Mutations in a minibinder designed against a NikR domain protein

The target was a bacterial transcription factor NikR nickel binding C-terminal domain-containing protein.

Target sequence: MERRIGFVGIILENRESVEAVNHVLSGHSGMILARVGLPCREKGISVITLVVEATTDELGSLSGRLGKIAGVSVKSALAKDRK

Starting minibinder sequence: SDEIKEDAKAFVRGNIRILRALKRAGEFSDDEKEIVRTWVEFLRKVIEIFAELDEDEDFFDEEMEELLEEFEEIAEEIIESNQ

Predicted starting complex, target first:
């Protein structure tokens, strides 16, 4: 499978999940092209937008690992291979 | 608080910068339009969440609305591109 452009949106509802999410992202840093974060320290919610370049398997691994973390919601989309 | 609102504006500006850079790259396939639709939906959800969390009634000031319109306009240009 070729690597393709994708979007990953992450909502972290618990302060406790921030370290776990950052750990997972550091393990997938090679696929991350761009990242924008929005912390809300007072409410304990954080948001991350990622643009990635990944295969279906790589995105699935990232999304699956993130989704198993308590208080983390993931929304993603990957371009289909048109080359 | 004003910090939450300003952080949200910076988040939207960061998303605009990334989306604009992707548009300039010029290699959007029809399948990449689904990425942009997912991104728009995610951004709207995030801003609605933070608008509800903000105790300041004026979360959607003129600048915030202009930023959201700018993001959606760039997104629509990508989605409606037939070339």
């Amino acid at each position: 499978m070729e690597r393709r452009i994708g979007f990953v949106g992450i909502i972290l509802e618990n302060r406790e999940s921030v370290e776990a999410v950052n750990h997972v992202l550091s393990g997938h840093s090679g696929m991350i092209l761009a990242r924008v974060g929005l912390p809300c320290r007072e409410k304990g919610i954080s948001v991350i937008t990622l643009v990635v370049e990944a295969t279906t398997d790589e995105l699935g691994s990232l999304s699956g690992r993130l989704g198993k973390i308590a208080g983390v919601s993931v929304k993603s989309a990957l371009a289909k291979d048109r080359k | 608080s004003d910090e939450i609102k300003e952080d949200a504006k910076a988040f939207v500006r960061g998303n605009i910068r990334i989306l604009r850079a992707l548009k300039r790259a010029g290699e959007f396939s029809d399948d990449e339009k689904e990425i942009v639709r997912t991104w728009v939906e995610f951004l709207r959800k995030v801003i609605e969440i933070f608008a509800e969390l903000d105790e300041d009634e004026d979360f959607f000031d003129e600048e915030m609305e202009e930023l959201l319109e700018e993001f959606e306009e760039i997104a629509e240009e990508i989605i409606e591109s037939n070339q």

None of these binders was made or assayed, and all structures and effects on binding are computed predictions.

Variant 1. I4L altered a residue in the binder's first helix that had no consistent contact with the target. The mutation was predicted to be neutral, and the parent sequence was kept. Leucine made no lasting contact either, although binder K45 lost its packing against target I11. The position probably distinguished little between two hydrophobic side chains of equal size.

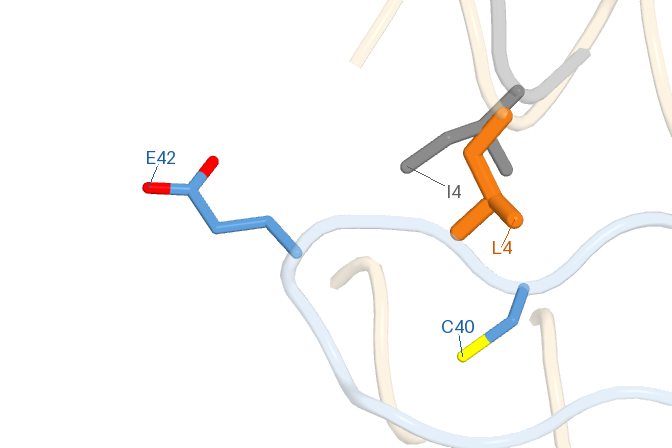
Binder mutation I4L near target C40 and E42, with the old side chain in gray, the new one in orange and target residues in blue. Throughout, dashed lines are the polar contacts of just the one model drawn; the text counts only contacts that most of the models share.

Variant 2. I49V shortened a second-helix residue of the binder that grazed target I11 and I45. It was computed to be unfavorable and was discarded. Valine no longer reached the target reliably, and binder T38 lost contact with target K75. The extra carbon of isoleucine may have helped fill the edge of the hydrophobic interface.

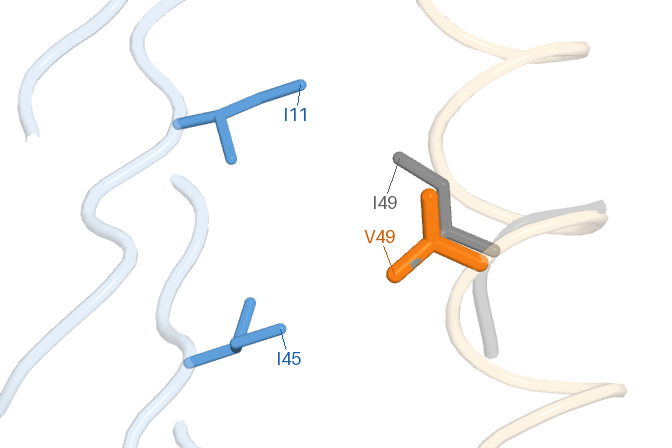
Binder mutation I49V with target I11 and I45.

Variant 3. D7N and T38I were introduced together. In the first helix, binder D7 lightly touched target L38 and P39; in the second, binder T38 packed against target F7, K75 and A77. The pair was predicted to be beneficial and became the parent sequence. N7 formed a hydrogen bond to the backbone of target P39, while I38 retained contact with target K75 and A77. Elsewhere, binder D31 gained a hydrogen bond to the target K80 backbone and binder F42 reached target T49, although some other packing was lost. An amide can donate a hydrogen bond where a carboxylate cannot, and isoleucine offers more nonpolar surface than threonine, but the two contributions could not be separated.

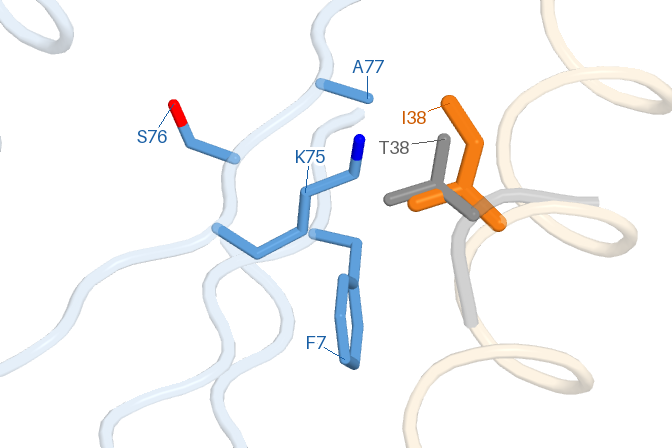
Binder mutation T38I with target F7, K75, S76 and A77.

Variant 4. F28Y added a hydroxyl to a binder loop residue that had no stable target contact. The prediction was deleterious, so F28 was retained. Tyrosine did not engage the target either, and the interface contacts offered no explanation for the decline.

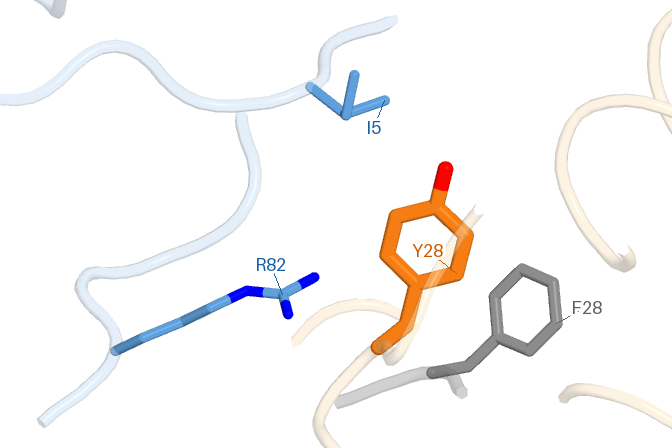
Binder mutation F28Y near target I5 and R82.

Variant 5. N7V and G14A both lay in the binder's first helix, where N7 was hydrogen-bonded to the target P39 backbone and G14 just brushed target V36. The combination was computed to be highly unfavorable and was dropped. No reliable binding mode was obtained. Valine cannot form a side-chain hydrogen bond, and alanine adds bulk close to the target, but this variant alone could not assign the loss to either.

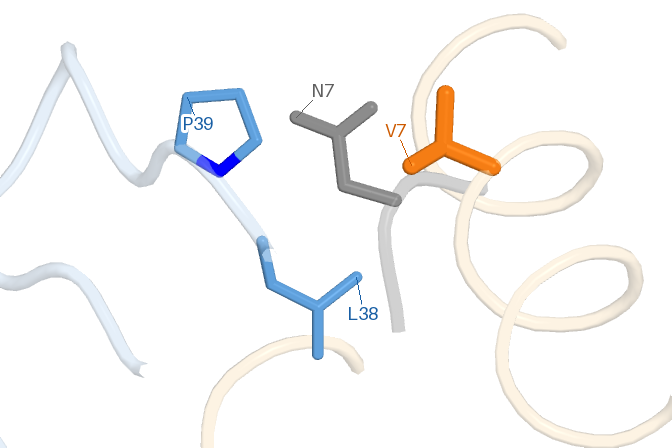
Binder mutation N7V with target L38 and P39.

Variant 6. N7S placed a shorter polar residue at the binder position that bonded to the target P39 backbone. This was predicted to be strongly deleterious, and the parent sequence stood. The complex could not be modelled with confidence. Serine may have been too short to reach the backbone, but that was at best a partial explanation, since the starting design had docked without this bond.

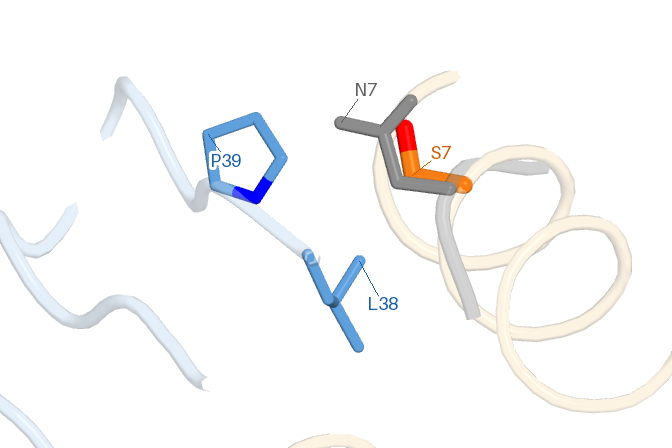
Binder mutation N7S with target L38 and P39.

Variant 7. A25R put a long, positively charged side chain on the binder's first helix, where alanine had made no regular target contact. The mutation was computed to be favorable and was carried forward. R25 made light contact with target I5, L33 and E53, suggesting that its reach and its attraction to the glutamate extended the interface. The gain came even though binder N7 lost its bond to target P39 and binder I38 lost contact with target A77.

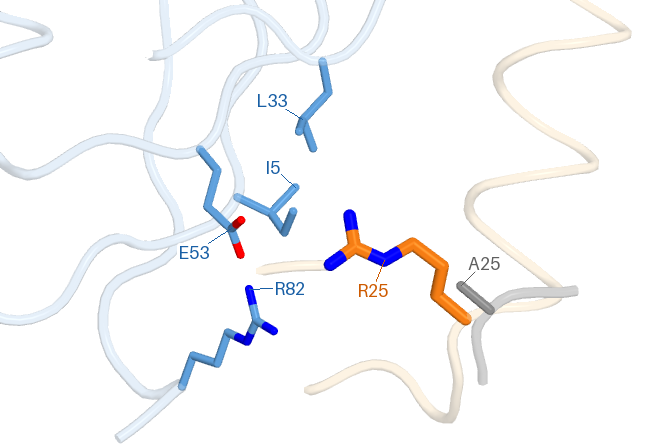
Binder mutation A25R with target I5, L33, E53 and R82.

Variant 8. F11L removed an aromatic ring from the binder's first helix that packed against target V36, G37, L38, V47 and T49. A strongly deleterious effect was predicted, and F11 was kept. Leucine contacted only target L38 and V47, and binder F50 lost its packing against target L38 and C40. Contacts gained elsewhere did not compensate. The broad, flat ring was probably needed to cover this patch across neighboring strands.

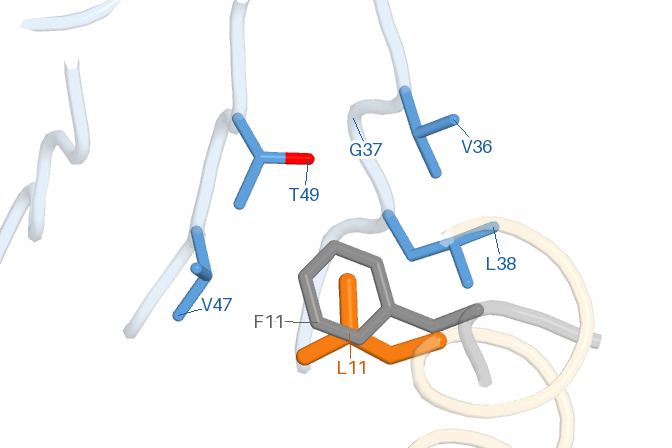
Binder mutation F11L with target V36, G37, L38, V47 and T49.

Variant 9. F42Y modified a second-helix residue of the binder that lay against target F7, G9, I10, I11, V47 and T49. The mutation was computed to be very unfavorable and was not adopted. Tyrosine formed hydrogen bonds to target T49 and the target I48 backbone, but gave up packing against target I10, I11 and V47. Accommodating the hydroxyl apparently displaced the ring within a mostly nonpolar site, at a cost that the new bonds did not repay.

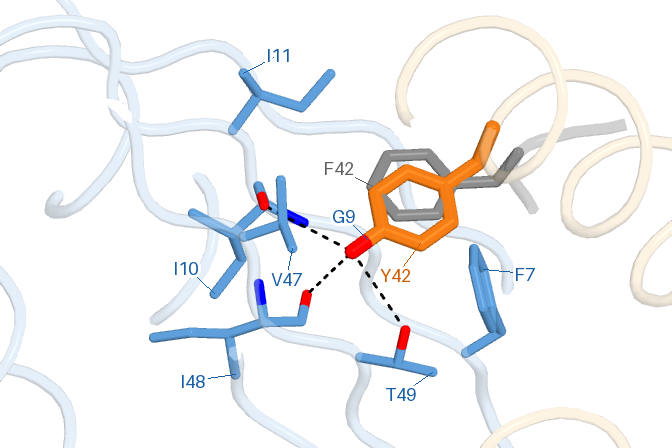
Binder mutation F42Y with target F7, G9, I10, I11, V47, I48 and T49.

Variant 10. G14A was introduced alone, at the binder position that skimmed target V36. It was predicted to be severely deleterious, so glycine remained. Alanine packed against target V36, with no other contact changes noted. Although alanine usually stabilizes a helix relative to glycine, its methyl group may have crowded a point of close approach. This mutation could have sufficed to explain the decline in variant 5, leaving the effect of N7V unresolved.

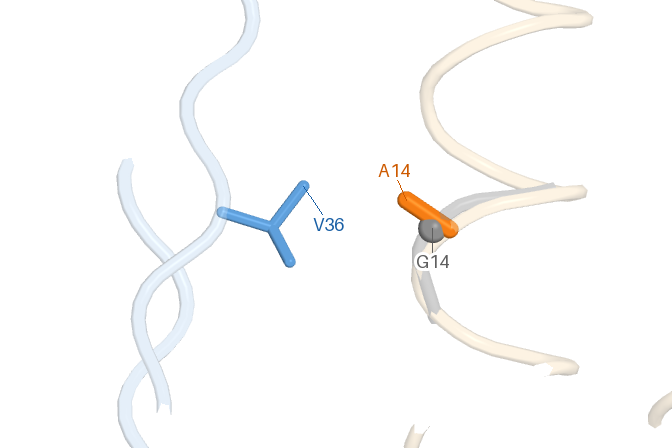
Binder mutation G14A with target V36.

Variant 11. F11L was combined with I35Y. Binder F11 covered the patch around target V36, L38 and V47, while binder I35, in the second helix, packed against target G6, F7, A77, L78 and A79. The double mutant was computed to be highly unfavorable and was set aside. It yielded no dependable pose. Tyrosine may have been too bulky for its site, but F11L had already caused a large predicted loss, so the effect of I35Y was uncertain.

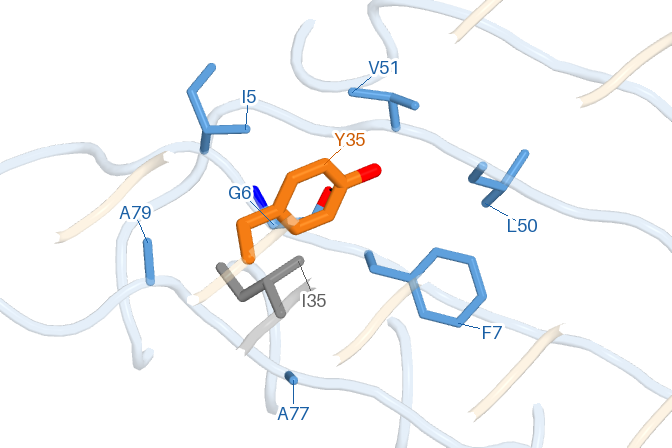
Binder mutation I35Y with target I5, G6, F7, L50, V51, A77 and A79.

Variant 12. A8W greatly enlarged a first-helix residue of the binder that had only marginal contact with target L38. The predicted effect was strongly deleterious, and the parent sequence was unchanged. Tryptophan packed against target L38 and binder N7 regained its bond to target P39, but binder L53 lost contact with target K43. The indole may have been too large to fit without disturbing this end of the interface.

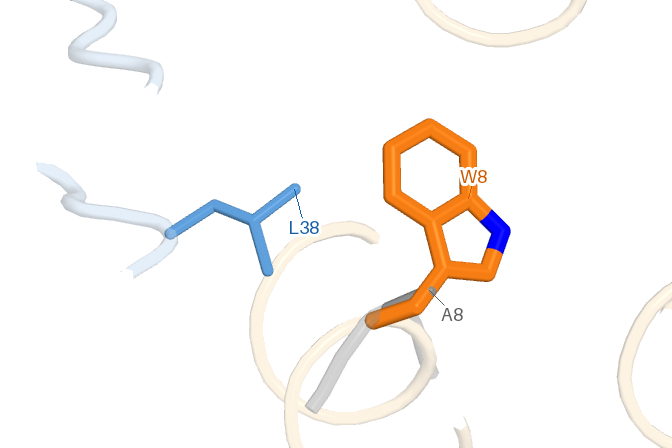
Binder mutation A8W with target L38.

Variant 13. E32H replaced an acidic residue in the binder's second helix that lightly contacted target I5 and A79. This mutation was predicted to be neutral and was not retained. Histidine packed against target I5, as did binder I35 in this model. The added contact evidently counted for little, perhaps because it lay at the rim of the site.

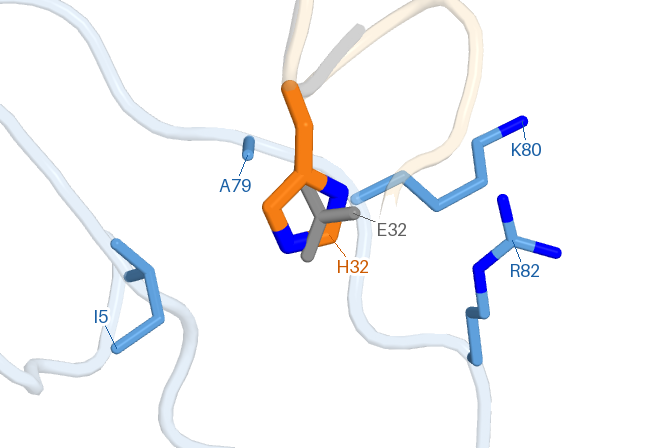
Binder mutation E32H with target I5, A79, K80 and R82.

Variant 14. D30N removed a negative charge from a second-helix position of the binder with no persistent target contact. The computed effect was neutral, leaving the parent sequence in place. Asparagine also stayed clear of the target, so the charge probably mattered little to the interface.

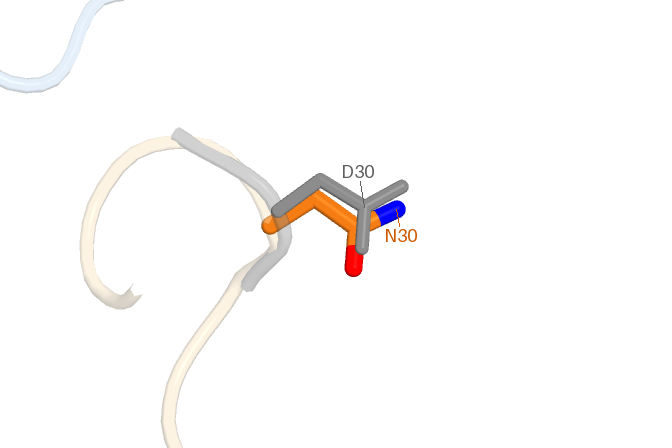
Binder mutation D30N, with no target residue close enough to be drawn.

Variant 15. I35V trimmed one carbon from the binder residue seated against target G6, F7, A77, L78 and A79. The mutation was predicted to be beneficial, and this variant became the parent sequence. Valine preserved all of those contacts. In addition, binder D31 formed a salt bridge with target R82, binder I38 regained target A77, and binder F42 packed against target K75. The smaller side chain plausibly allowed the second helix to settle more closely against the target's strands.

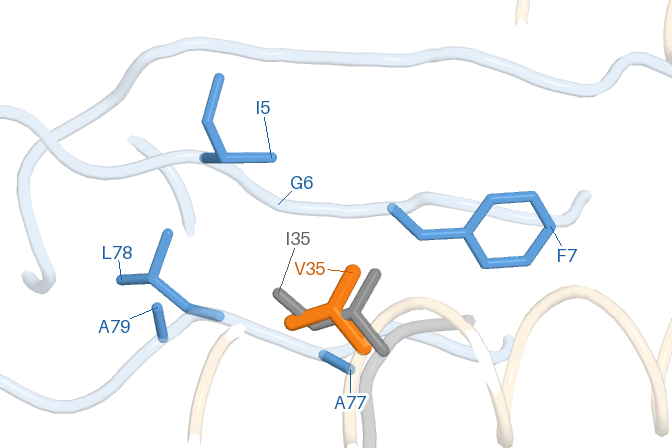
Binder mutation I35V with target I5, G6, F7, A77, L78 and A79.

Variant 16. S81A removed a hydroxyl near the binder's C terminus, at a position without any sustained target contact. It was computed to be neutral, and serine was kept. Alanine likewise remained away from the target. The salt bridge between binder D31 and target R82 disappeared, which suggested that this pairing was easily broken and not essential.

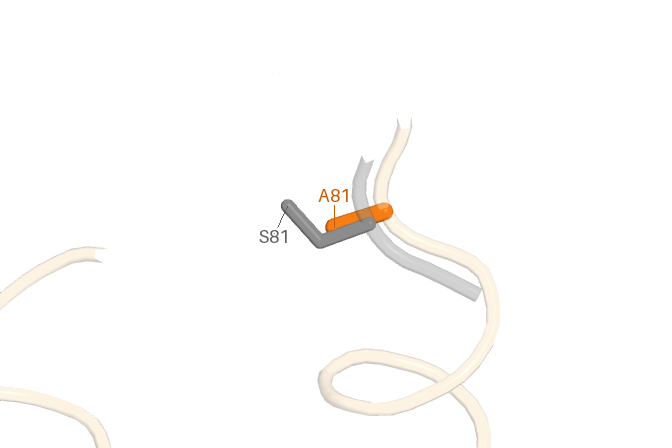
Binder mutation S81A, with no target residue close enough to be drawn.

Variant 17. N15K and I18Y changed neighboring turns of the binder's first helix. N15 was hydrogen-bonded to target T49, and I18 packed against target A34, V36 and V51. Together the mutations were predicted to be strongly deleterious, and neither was kept. No convincing complex emerged. Both introduced longer side chains against the target's sheet, and either crowding or an unpaired lysine charge could have been responsible.

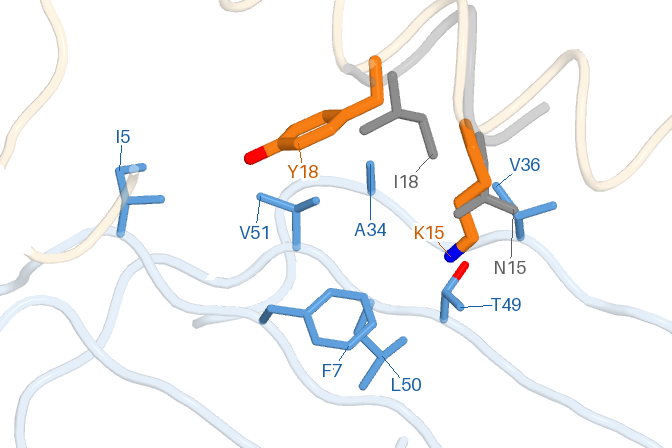
Binder mutations I18Y and N15K laid onto the parent pose, with target I5, F7, A34, V36, T49, L50 and V51.

Variant 18. W39F was paired with E73R. Binder W39, in the second helix, packed against target F7 and V51, whereas binder E73, in the third, had no consistent target contact. The net effect was predicted to be neutral, and the parent sequence was retained. F39 touched only target F7, and R73 did not engage the target. Binder L22 shifted from target I5 to V51, possibly compensating for the smaller ring. Binder N15 gained packing against target V36, while binder D31 lost its salt bridge with target R82.

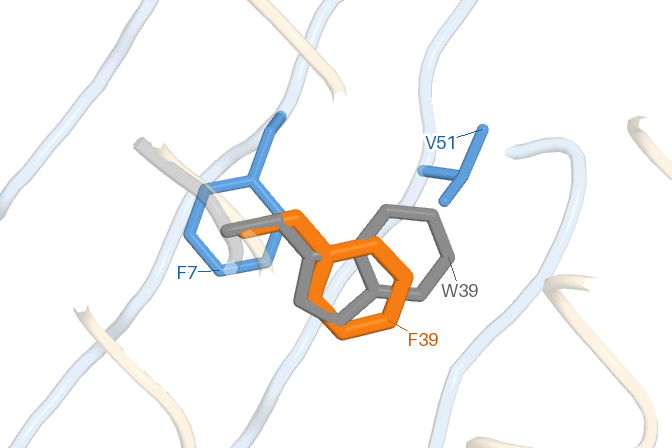
Binder mutation W39F with target F7 and V51.

Variant 19. N15K was examined by itself, replacing the binder amide that bonded to target T49. It was computed to be highly unfavorable, and N15 stayed. The binder could not be placed on the target with confidence. A long, charged lysine probably fitted poorly in a largely nonpolar region where asparagine had a close polar partner. This mutation could account for the result of variant 17, so the effect of I18Y remained unknown.

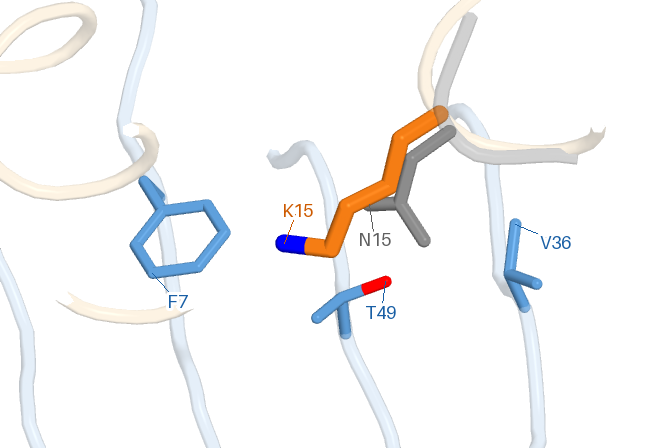
Binder mutation N15K laid onto the parent pose, with target F7, V36 and T49.

The best design was variant 15, which carried D7N, A25R, I35V and T38I. It was predicted to be a large improvement on the starting design, and its interface was modelled with confidence.

Final minibinder sequence: SDEIKENAKAFVRGNIRILRALKRRGEFSDDEKEVVRIWVEFLRKVIEIFAELDEDEDFFDEEMEELLEEFEEIAEEIIESNQ

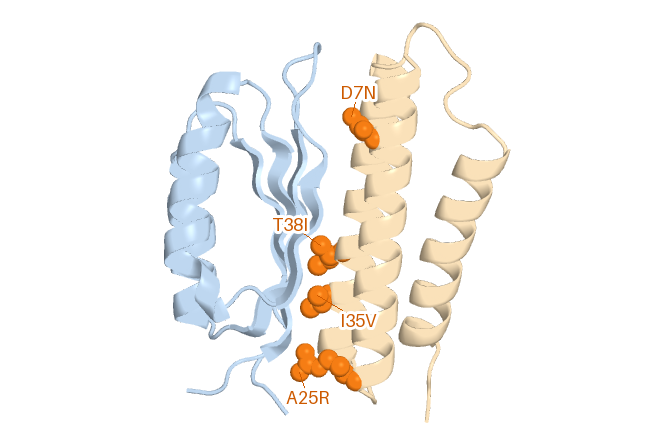
The final complex, with the target in pale blue, the binder in pale orange and side chains that differ from the start as orange spheres.

Overall, the predictions favored two binder helices fitted closely against the target's largely hydrophobic strands. Phenylalanine was preferred at binder position 11, over target V36, L38 and V47, and at position 42, over target F7, G9 and I11. Binder I18, I38, W39, V46 and F50 extended this nonpolar surface, and phenylalanine appeared tolerable at position 39. Close approaches favored small binder residues, with glycine at 14, alanine at 8 and valine at 35, whereas position 49 did better with isoleucine than valine.

Among polar binder residues, the predictions favored asparagine at 15, bonded to target T49, and asparagine over serine at 7, although its bond to target P39 did not persist. Arginine at binder position 25 formed a salt bridge with target E53 in the final model. Binder E3 and D31 also paired with target R41 and R82 there, but neither was mutated directly. The changes to avoid were a smaller side chain at binder position 11, a hydroxyl on the ring at 42 or 28, added bulk at 8 or 14, and lysine at 15. New contacts alone did not ensure better predicted binding, particularly when they came at the expense of existing hydrophobic packing.